Client: The target is bis(5'-adenosyl)-triphosphatase from Sordariomycetes.

Target sequence: MSSEATKKIKFGPFEVTSQVFLTTPHSFALVNLKPLLPGHVLVCPSRPHLRLTDLSPPEVTDLFTTVQRVQRMLARHYFPGSPSPTAPAPAATGGEGGKQAPAAGHGGGGGGGGGDDDDDDITLAGSFNIALQDGPEAGQTVSHVHVHIIPRIRGLSSKPGDAPGDELYERMADERGNVGGALWDRQLGRRPEPGGRFDRIEDSQRGARSMAEMEAEAEVYRGVLREMEAEGGR

Starting minibinder sequence: MDDNIVEYPVIHPGIAEVVVERRPDGTYSVAIIDKLNDAFAFPVEAEELGDADLMDDRQLARAAVAYLQREFPEYGIVPRESR

Co-folded model of the target and the binder:
């Protein structure tokens, strides 16, 4: 028997093996054909469960542990203060210096505070939208649970304004409660920007990308994950 | 930039368009982009699209939709008329 190809991985009925950059015992992660923002990826349970409530406890744990791993990988790749060859090396390995002890700064305060002080948590150098449409009424098109992870890179892919999340979120909630999302799309495409029509998001809006571009991005993410494993085994 | 990528709008409550790419190795990829940006592609052999190597962009896009109708009929994808 000649050597076997890698195992085929399906998202719903569709083979997406070439887009997958991470597999775990119960989950996989894949790049997106038309990311909303740089780094927009999906994380799915390996079994094509229709609804989130169909997952067993081990599957739920694996899924969201995988989400956390992917968040850390994306933060390492995209967020400022990660191990960048330009900054940290001259200042030794501690580059960004933020070896704070830690979460000690806001122990116990009830949400929000814990790891925000960035000791060892590079994900605090940016933000993520994490979303799941659970069921067709919520807009689930492929009948397979999937979690969107969308990095919000400071200065590159964040919304305008220093309180952009609250303002934009308020407008979305108002429009979603009374009207559809069409107005939101126009606003995203029409904001005046420095230098004319350059979008805040480099070229991620240019339409669908090629299979080769997706395969290359998946290989990049595999590389980042390998580096993370070599550094900490985790 | 995208001479090898053909996008084709469809009539569907959740799917916005179908995309087909001519790959350098002579194979093709077909993709679905839904209205919430779930977007993904998968490989398809030229023979599954018909004589894809002889098709212009419009023919290829229609062949990709026909492929999806045949292989994934549960999605109910219908081409948007071109004229």
């Amino acid at each position: 028997m000649s050597s076997e190809a890698t195992k085929k991985i399906k998202f719903g009925p569709f083979e997406v093996t070439s887009q997958v950059f991470l597999t775990t015992p119960h989950s996989f992660a894949l790049v997106n054909l038309k990311p909303l923002l740089p780094g927009h990826v999906l994380v799915c349970p390996s079994r094509p469960h229709l609804r989130l409530t169909d997952l067993s406890p081990p599957e739920v744990t694996d899924l969201f542990t995988t989400v956390q791993r992917v968040q850390r990988m994306l933060a390492r790749h995209y967020f400022p203060g990660s191990p960048s060859p330009t900054a940290p090396a001259p200042a030794a390995t501690g580059g960004e210096g933020g070896k704070q002890a830690p979460a000690a700064g806001h122990g116990g305060g009830g949400g929000g505070g814990g790891g925000d002080d960035d000791d060892d948590d590079i994900t605090l150098a940016g933000s993520f939208n994490i979303a799941l449409q659970d069921g067709p009424e919520a807009g689930q098109t492929v009948s397979h649970v999937h979690v969107h992870i969308i990095p919000r890179i400071r200065g590159l892919s964040s919304k305008p304004g220093d309180a952009p999340g609250d303002e934009l979120y308020e407008r979305m909630a108002d429009e979603r409660g009374n009207v559809g999302g069409a107005l939101w799309d126009r606003q995203l495409g029409r904001r005046p920007e420095p230098g004319g029509r350059f979008d805040r998001i480099e070229d991620s809006q240019r339409g669908a990308r090629s299979m080769a571009e997706m395969e290359a991005e998946a290989e990049v993410y595999r590389g980042v994950l390998r580096e993370m494993e070599a550094e900490g085994g985790r | 930039m995208d001479d090898n990528i053909v996008e084709y709008p469809v009539i569907h409550p959740g799917i916005a368009e179908v995309v087909v790419e001519r790959r350098p190795d002579g194979t093709y990829s077909v993709a679905i982009i839904d209205k919430l940006n779930d977007a993904f592609a998968f490989p398809v052999e030229a023979e599954e699209l018909g004589d894809a190597d002889l098709m212009d962009d419009r023919q290829l896009a229609r062949a990709a939709v026909a492929y999806l109708q045949r292989e994934f009929p549960e999605y109910g994808i219908v081409p948007r008329e071109s004229r």

Consultant: All structures and binding changes here are computed predictions, not laboratory measurements.

Client: The first round changes binder Ile33 to Arg. The isoleucine, on strand 3, rests against target Leu33 and Lys34. What happens?

Consultant: The mutation is predicted to be harmful, and the variant has no reliable placement on the target. Arginine probably suits this spot poorly, bringing a long, positive side chain next to a leucine and a positive lysine. The starting design remains the parent.

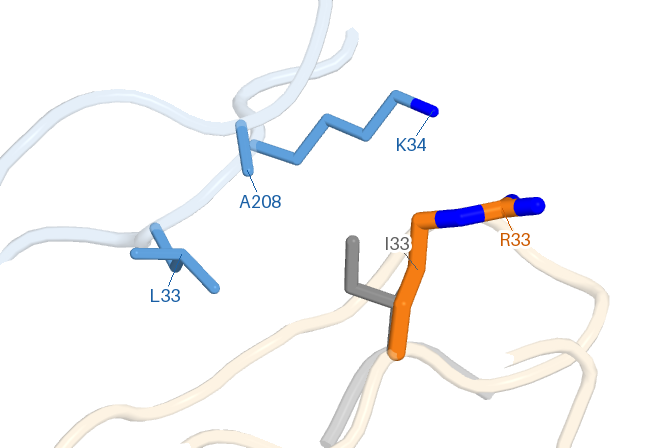
Binder Ile33 to Arg is overlaid on the parent's pose, with the old side chain gray, the new one orange, and target Leu33, Lys34 and Ala208 blue. Each close-up shows one of several predicted models, with close polar atoms joined by dashes; a bond that most other predictions lack is treated as absent in the text.

Client: Next come binder Phe42 to Val, on strand 4, and Phe72 to Leu, in a loop. Both rings touch target Phe14, and the second also meets target Pro13.

Consultant: Predicted affinity falls, and no dependable complex emerges. Smaller aliphatic side chains may cover that target loop less well than the rings do, though either mutation could be responsible.

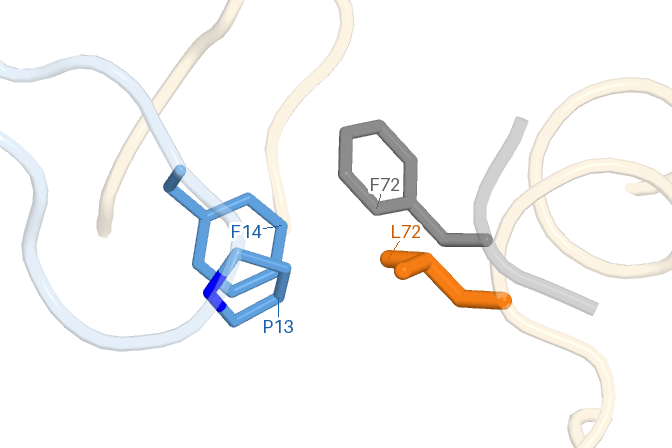
Binder Phe72 to Leu is shown beside target Pro13 and Phe14.

Client: What about binder Arg23 to Val with Phe40 to Leu? The arginine, on strand 2, lies against target Met211 and forms a salt bridge with target Glu215. The phenylalanine, on strand 4, sits among target Phe11, Phe14, Val16 and Val142.

Consultant: The pair is computed to be unfavorable, and its binding position is uncertain. It removes a charge pair and shrinks a hydrophobic anchor. Both are plausible costs, and this round cannot separate them.

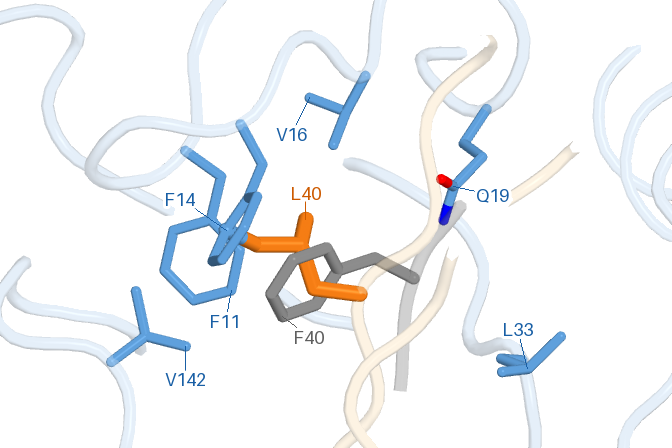
Binder Phe40 to Leu appears among target Phe11, Phe14, Val16 and Val142.

Client: On binder strand 1, Ile5 to Phe comes with Glu7 to Leu. The isoleucine contacts target Ser210, while the glutamate only grazes target Gly207 and Ala208.

Consultant: This variant is inferior by the score, with no trustworthy contacts to inspect. The ring might crowd the target loop, or losing a negative charge might matter.

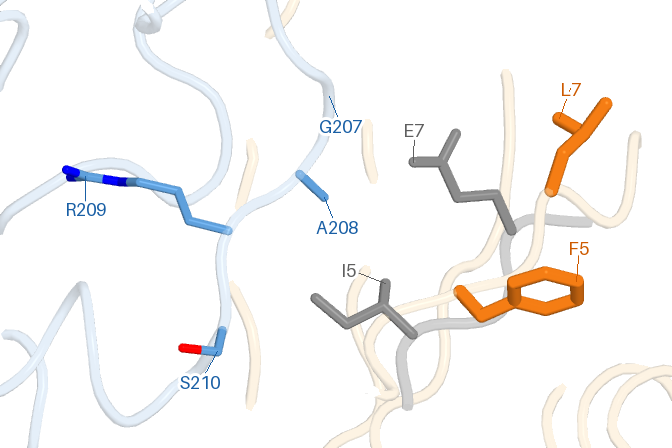
Binder Ile5 to Phe and Glu7 to Leu are overlaid on the parent's pose by target Gly207, Ala208, Arg209 and Ser210.

Client: And binder Ile15 to Glu with Ala41 to Thr? The isoleucine, in a loop, leans on target Thr141. The alanine, on strand 4, makes a backbone hydrogen bond to target Gln19.

Consultant: The design is predicted to bind more weakly, so the parent is unchanged. Its placement is unresolved, but a charge replacing a nonpolar contact, or a branched side chain in tight quarters, could account for the loss.

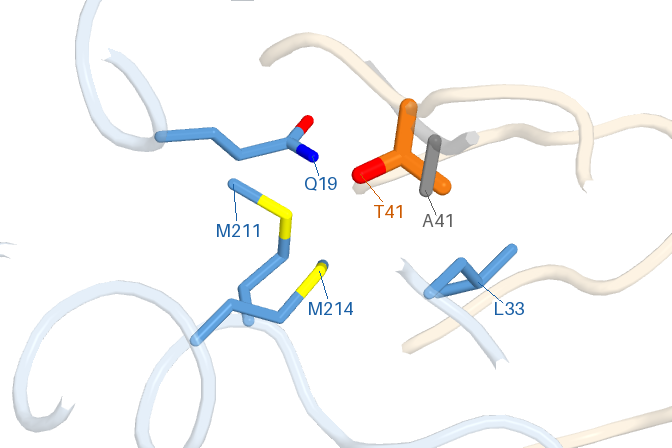
Binder Ala41 to Thr is drawn with target Gln19, Leu33, Met211 and Met214.

Client: The next round pairs binder Gly14 to Asn with Ile33 to Val. The loop glycine hardly reaches target Thr141, and the isoleucine sits against target Leu33 and Lys34.

Consultant: Predicted affinity rises sharply, and this becomes the parent. Binder Asn14 settles against target Gly139 and Thr141, while binder Val33 keeps only the contact with target Lys34. Elsewhere, binder Glu7 gains a salt bridge to that lysine, and binder Leu36 loses contact with target Gly139. Asparagine may fill a gap beside a polar loop, and valine may allow a closer fit, but neither can take the credit alone.

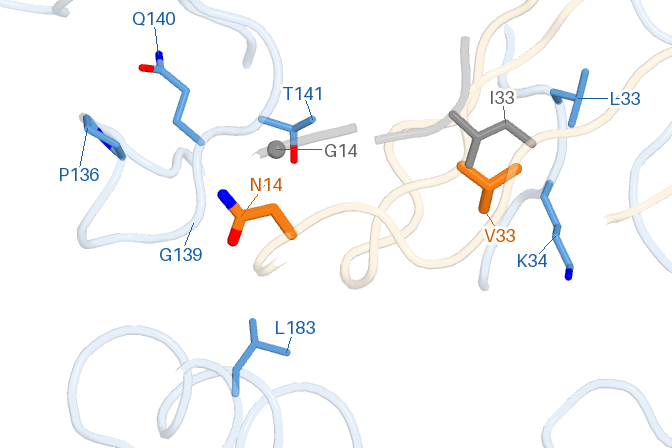
Binder Ile33 to Val and Gly14 to Asn are shown with target Leu33, Lys34, Gly139 and Thr141.

Client: How does binder Asn37 to Glu fare? This strand 4 asparagine makes a backbone hydrogen bond to target Asn32, bonds to the backbone of target Lys34, and touches target Leu36.

Consultant: It is computed to be highly unfavorable, leaving no convincing bound arrangement. An asparagine side chain can both donate and accept hydrogen bonds. Glutamate is longer, charged and only accepts, so it probably cannot engage the target backbone in the same way.

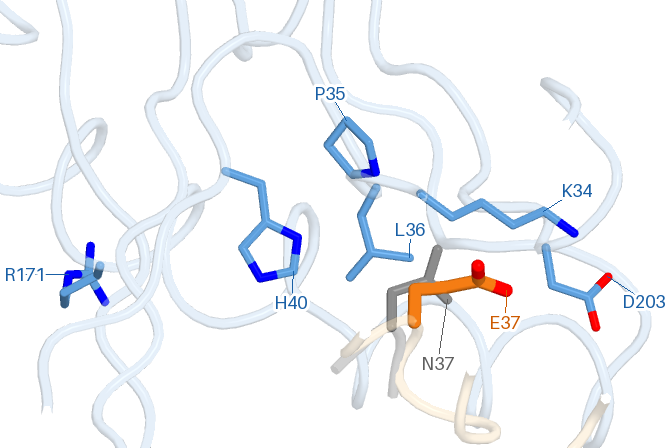
Binder Asn37 to Glu appears near target Lys34, Pro35, Leu36 and His40.

Client: Then binder Asn14 to Tyr, replacing the loop residue that meets target Gly139 and Thr141?

Consultant: Predicted affinity falls steeply. The variant cannot be placed reliably, but the likely trouble is an aromatic ring too bulky for a space that accommodates asparagine.

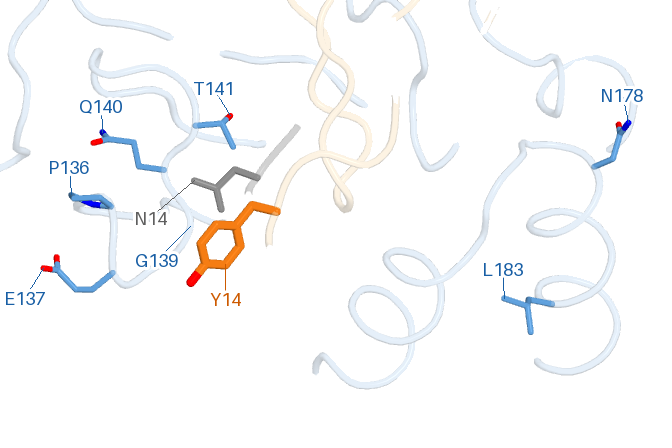
Binder Asn14 to Tyr is drawn beside target Pro136, Gly139, Gln140 and Thr141.

Client: Binder Ala31, on strand 3, touches target Leu33. What does Ala31 to Phe do?

Consultant: It is predicted to be very harmful, with no well-defined complex. There may be little room over that leucine, so a ring would hold the two surfaces apart.

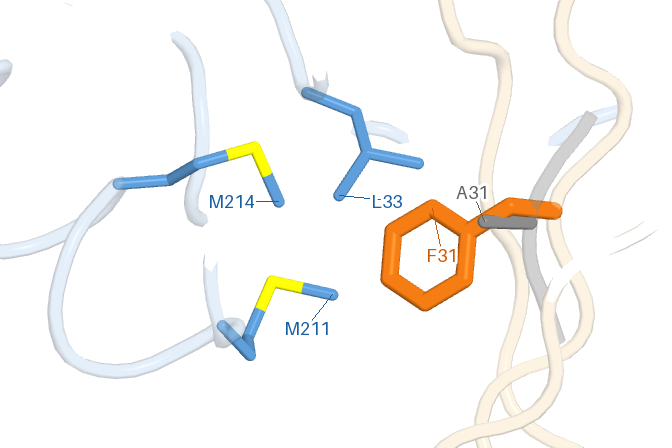
Binder Ala31 to Phe is shown with target Leu33, Met211 and Met214.

Client: Now take binder Asn14 to His with Phe40 to Tyr. The asparagine contacts target Gly139 and Thr141, and the phenylalanine contacts target Phe11, Phe14, Val16 and Val142.

Consultant: The pair is far inferior by the score, and the parent stays. With no credible placement, I can only infer that histidine fits the loop poorly, that tyrosine buries a hydroxyl among nonpolar groups, or both.

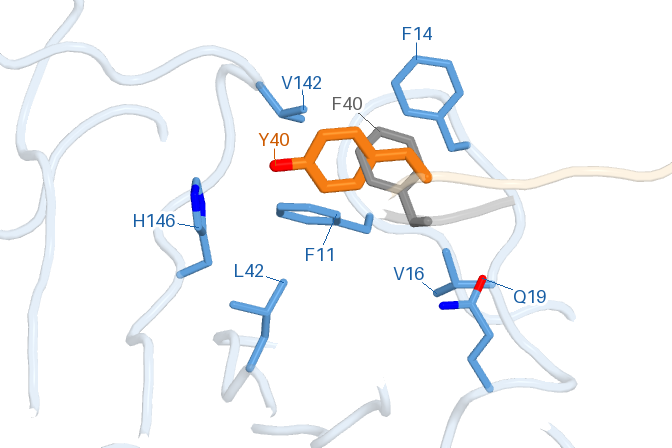
Binder Phe40 to Tyr appears among target Phe11, Phe14, Val16, Val142 and His146.

Client: What about binder Ala31 to Gly, which removes the methyl group touching target Leu33?

Consultant: This design is predicted to bind much more tightly and becomes the parent. The glycine itself scarcely meets target Leu33, but binder Val19 and Ala41 now rest on that leucine, and binder Ile5 reaches target Ala208. Removing the methyl seems to let the surrounding sheet move closer, which also fits the result with phenylalanine. Giving up one contact can make room for others.

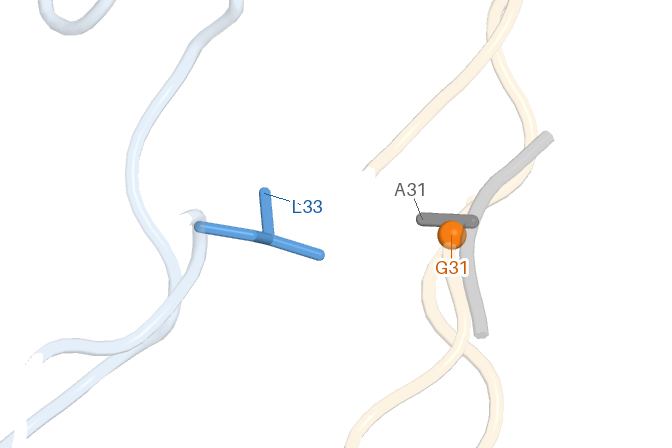
Binder Ala31 to Gly is shown next to target Leu33.

Client: Next are binder Glu7 to Asp and Phe42 to Ile. In this parent, the glutamate forms a salt bridge with target Lys34, touches target Ala208 and hydrogen bonds to its backbone. The phenylalanine lies against target Phe14.

Consultant: Together they are computed to be strongly unfavorable. Binder Asp7 loses both the salt bridge and the hydrogen bond, and only brushes target Ala208. Binder Ile42 still touches target Phe14 and adds target Glu15, while binder Asn14 picks up contact with target Thr141. Aspartate appears too short despite having the same charge, although losing the aromatic ring may also contribute.

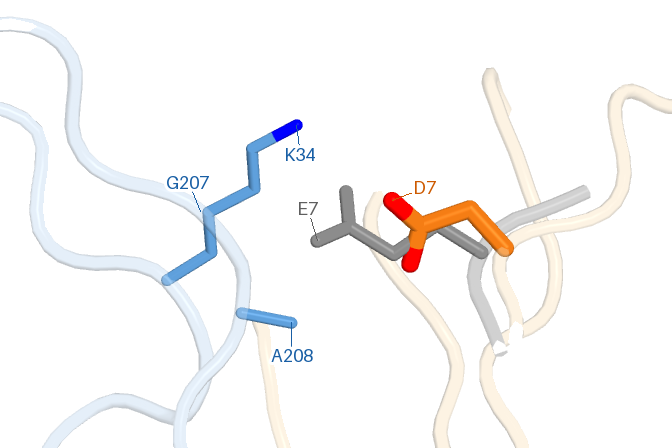
Binder Glu7 to Asp is drawn with target Lys34, Gly207 and Ala208.

Client: And binder Leu36 to Asn? That loop leucine rests on target Gln133.

Consultant: It is predicted to be harmless, about level with the parent, and is not carried forward. The asparagine keeps that contact and hydrogen bonds to the backbone of target Gly139. Binder Asn14 gains contact with target Thr141, and binder Asp38 gains a hydrogen bond to target His148 but leaves target Phe11. The new bonds may merely repay the cost of pulling polar groups out of water.

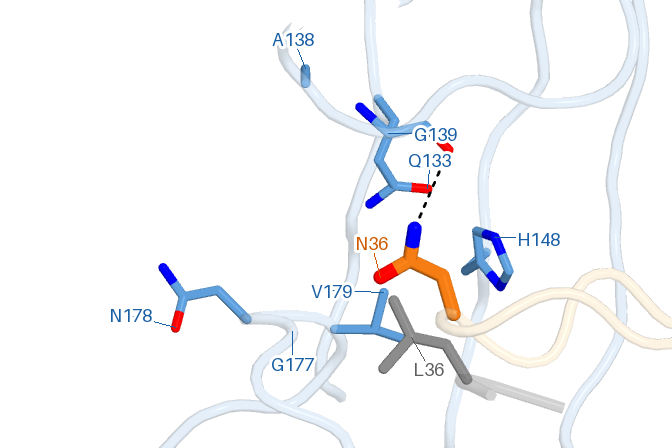
Binder Leu36 to Asn appears near target Gln133, Gly139 and His148.

Client: What happens with binder Phe40 to Val alone, in the pocket formed by target Phe11, Phe14, Val16 and Val142?

Consultant: The variant is predicted to bind far more weakly. Valine keeps the other pocket contacts but no longer reaches target Val142, and binder Asn14 loses contact with target Gly139. The pocket apparently needs a large, wholly nonpolar side chain, consistent with the paired rounds that put leucine or tyrosine there.

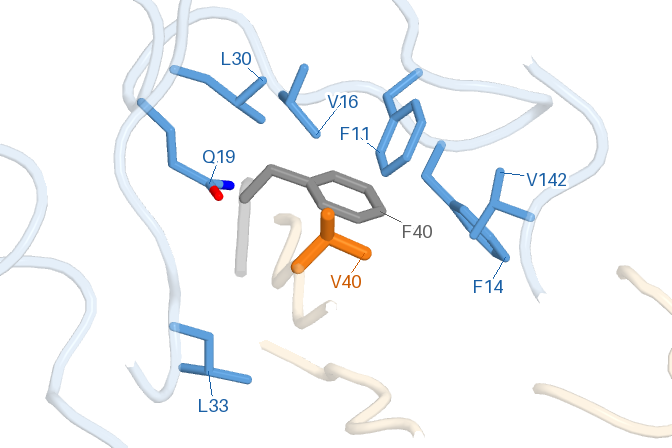
Binder Phe40 to Val is shown among target Phe11, Phe14, Val16 and Val142.

Client: Consider binder Tyr8 to Ile with Asp34 to Gly. The tyrosine, on strand 1, has no consistent contact with the target. The aspartate, on strand 3, touches target Thr141 and hydrogen bonds to it.

Consultant: The pair is predicted to be helpful and is carried forward. Binder Ile8 also makes no lasting contact, and binder Gly34 only skims target Thr141. However, binder Asn14 now hydrogen bonds to the backbones of target Pro136 and Gln140 and nestles against the latter, while binder Asp38 loses contact with target Phe11. Removing the aspartate may let the target loop settle against the asparagine, but an indirect effect of binder Ile8 cannot be excluded.

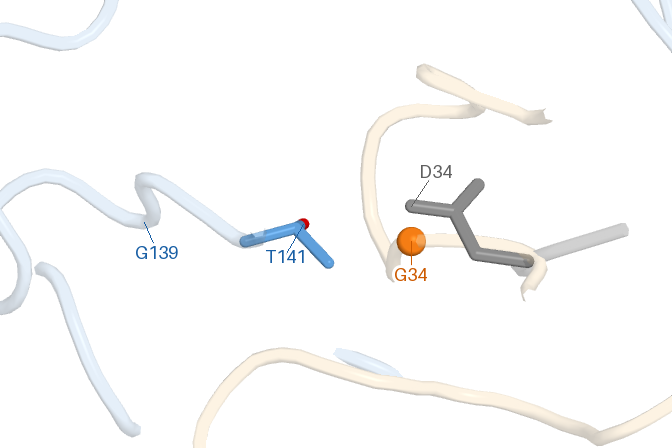
Binder Asp34 to Gly is drawn beside target Gly139 and Thr141.

Client: Which design ranks highest overall?

Consultant: That one, which is far superior to the start by the score. It carries binder mutations Tyr8 to Ile, Gly14 to Asn, Ala31 to Gly, Ile33 to Val and Asp34 to Gly.

Its sequence is: MDDNIVEIPVIHPNIAEVVVERRPDGTYSVGIVGKLNDAFAFPVEAEELGDADLMDDRQLARAAVAYLQREFPEYGIVPRESR

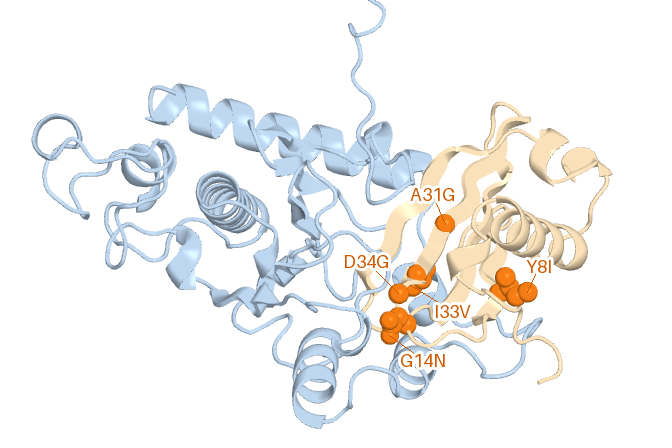
The whole final complex shows the target in pale blue and the binder in pale orange, with side chains that differ from the start as orange spheres.

Client: So what does this target want from a binder?

Consultant: The predictions favor an interface built on binder strand 4. There, Ala39 pairs backbone to backbone with target Leu33, Asn37 offers a neutral amide to the target backbone, and Phe40 fills the hydrophobic pocket as far as target Val142. Binder Asp38 bonds to target Thr141 and His146, though no round tests it.

Around that strand, they favor a glutamate at binder position 7, long enough to reach target Lys34, and a compact polar asparagine at 14. Rings at binder positions 42 and 72 cover target Phe14, and binder Arg23 pairs with target Glu215. Support for these comes mostly from paired mutations. Small residues are favored on binder strand 3, most clearly glycine at 31 and, less certainly, valine at 33 and glycine at 34. Binder position 36 accepts leucine or asparagine.

On the binder, the predictions argue against bulky rings at 14 or 31, arginine at 33, glutamate at 37, and shrinking the phenylalanine at 40.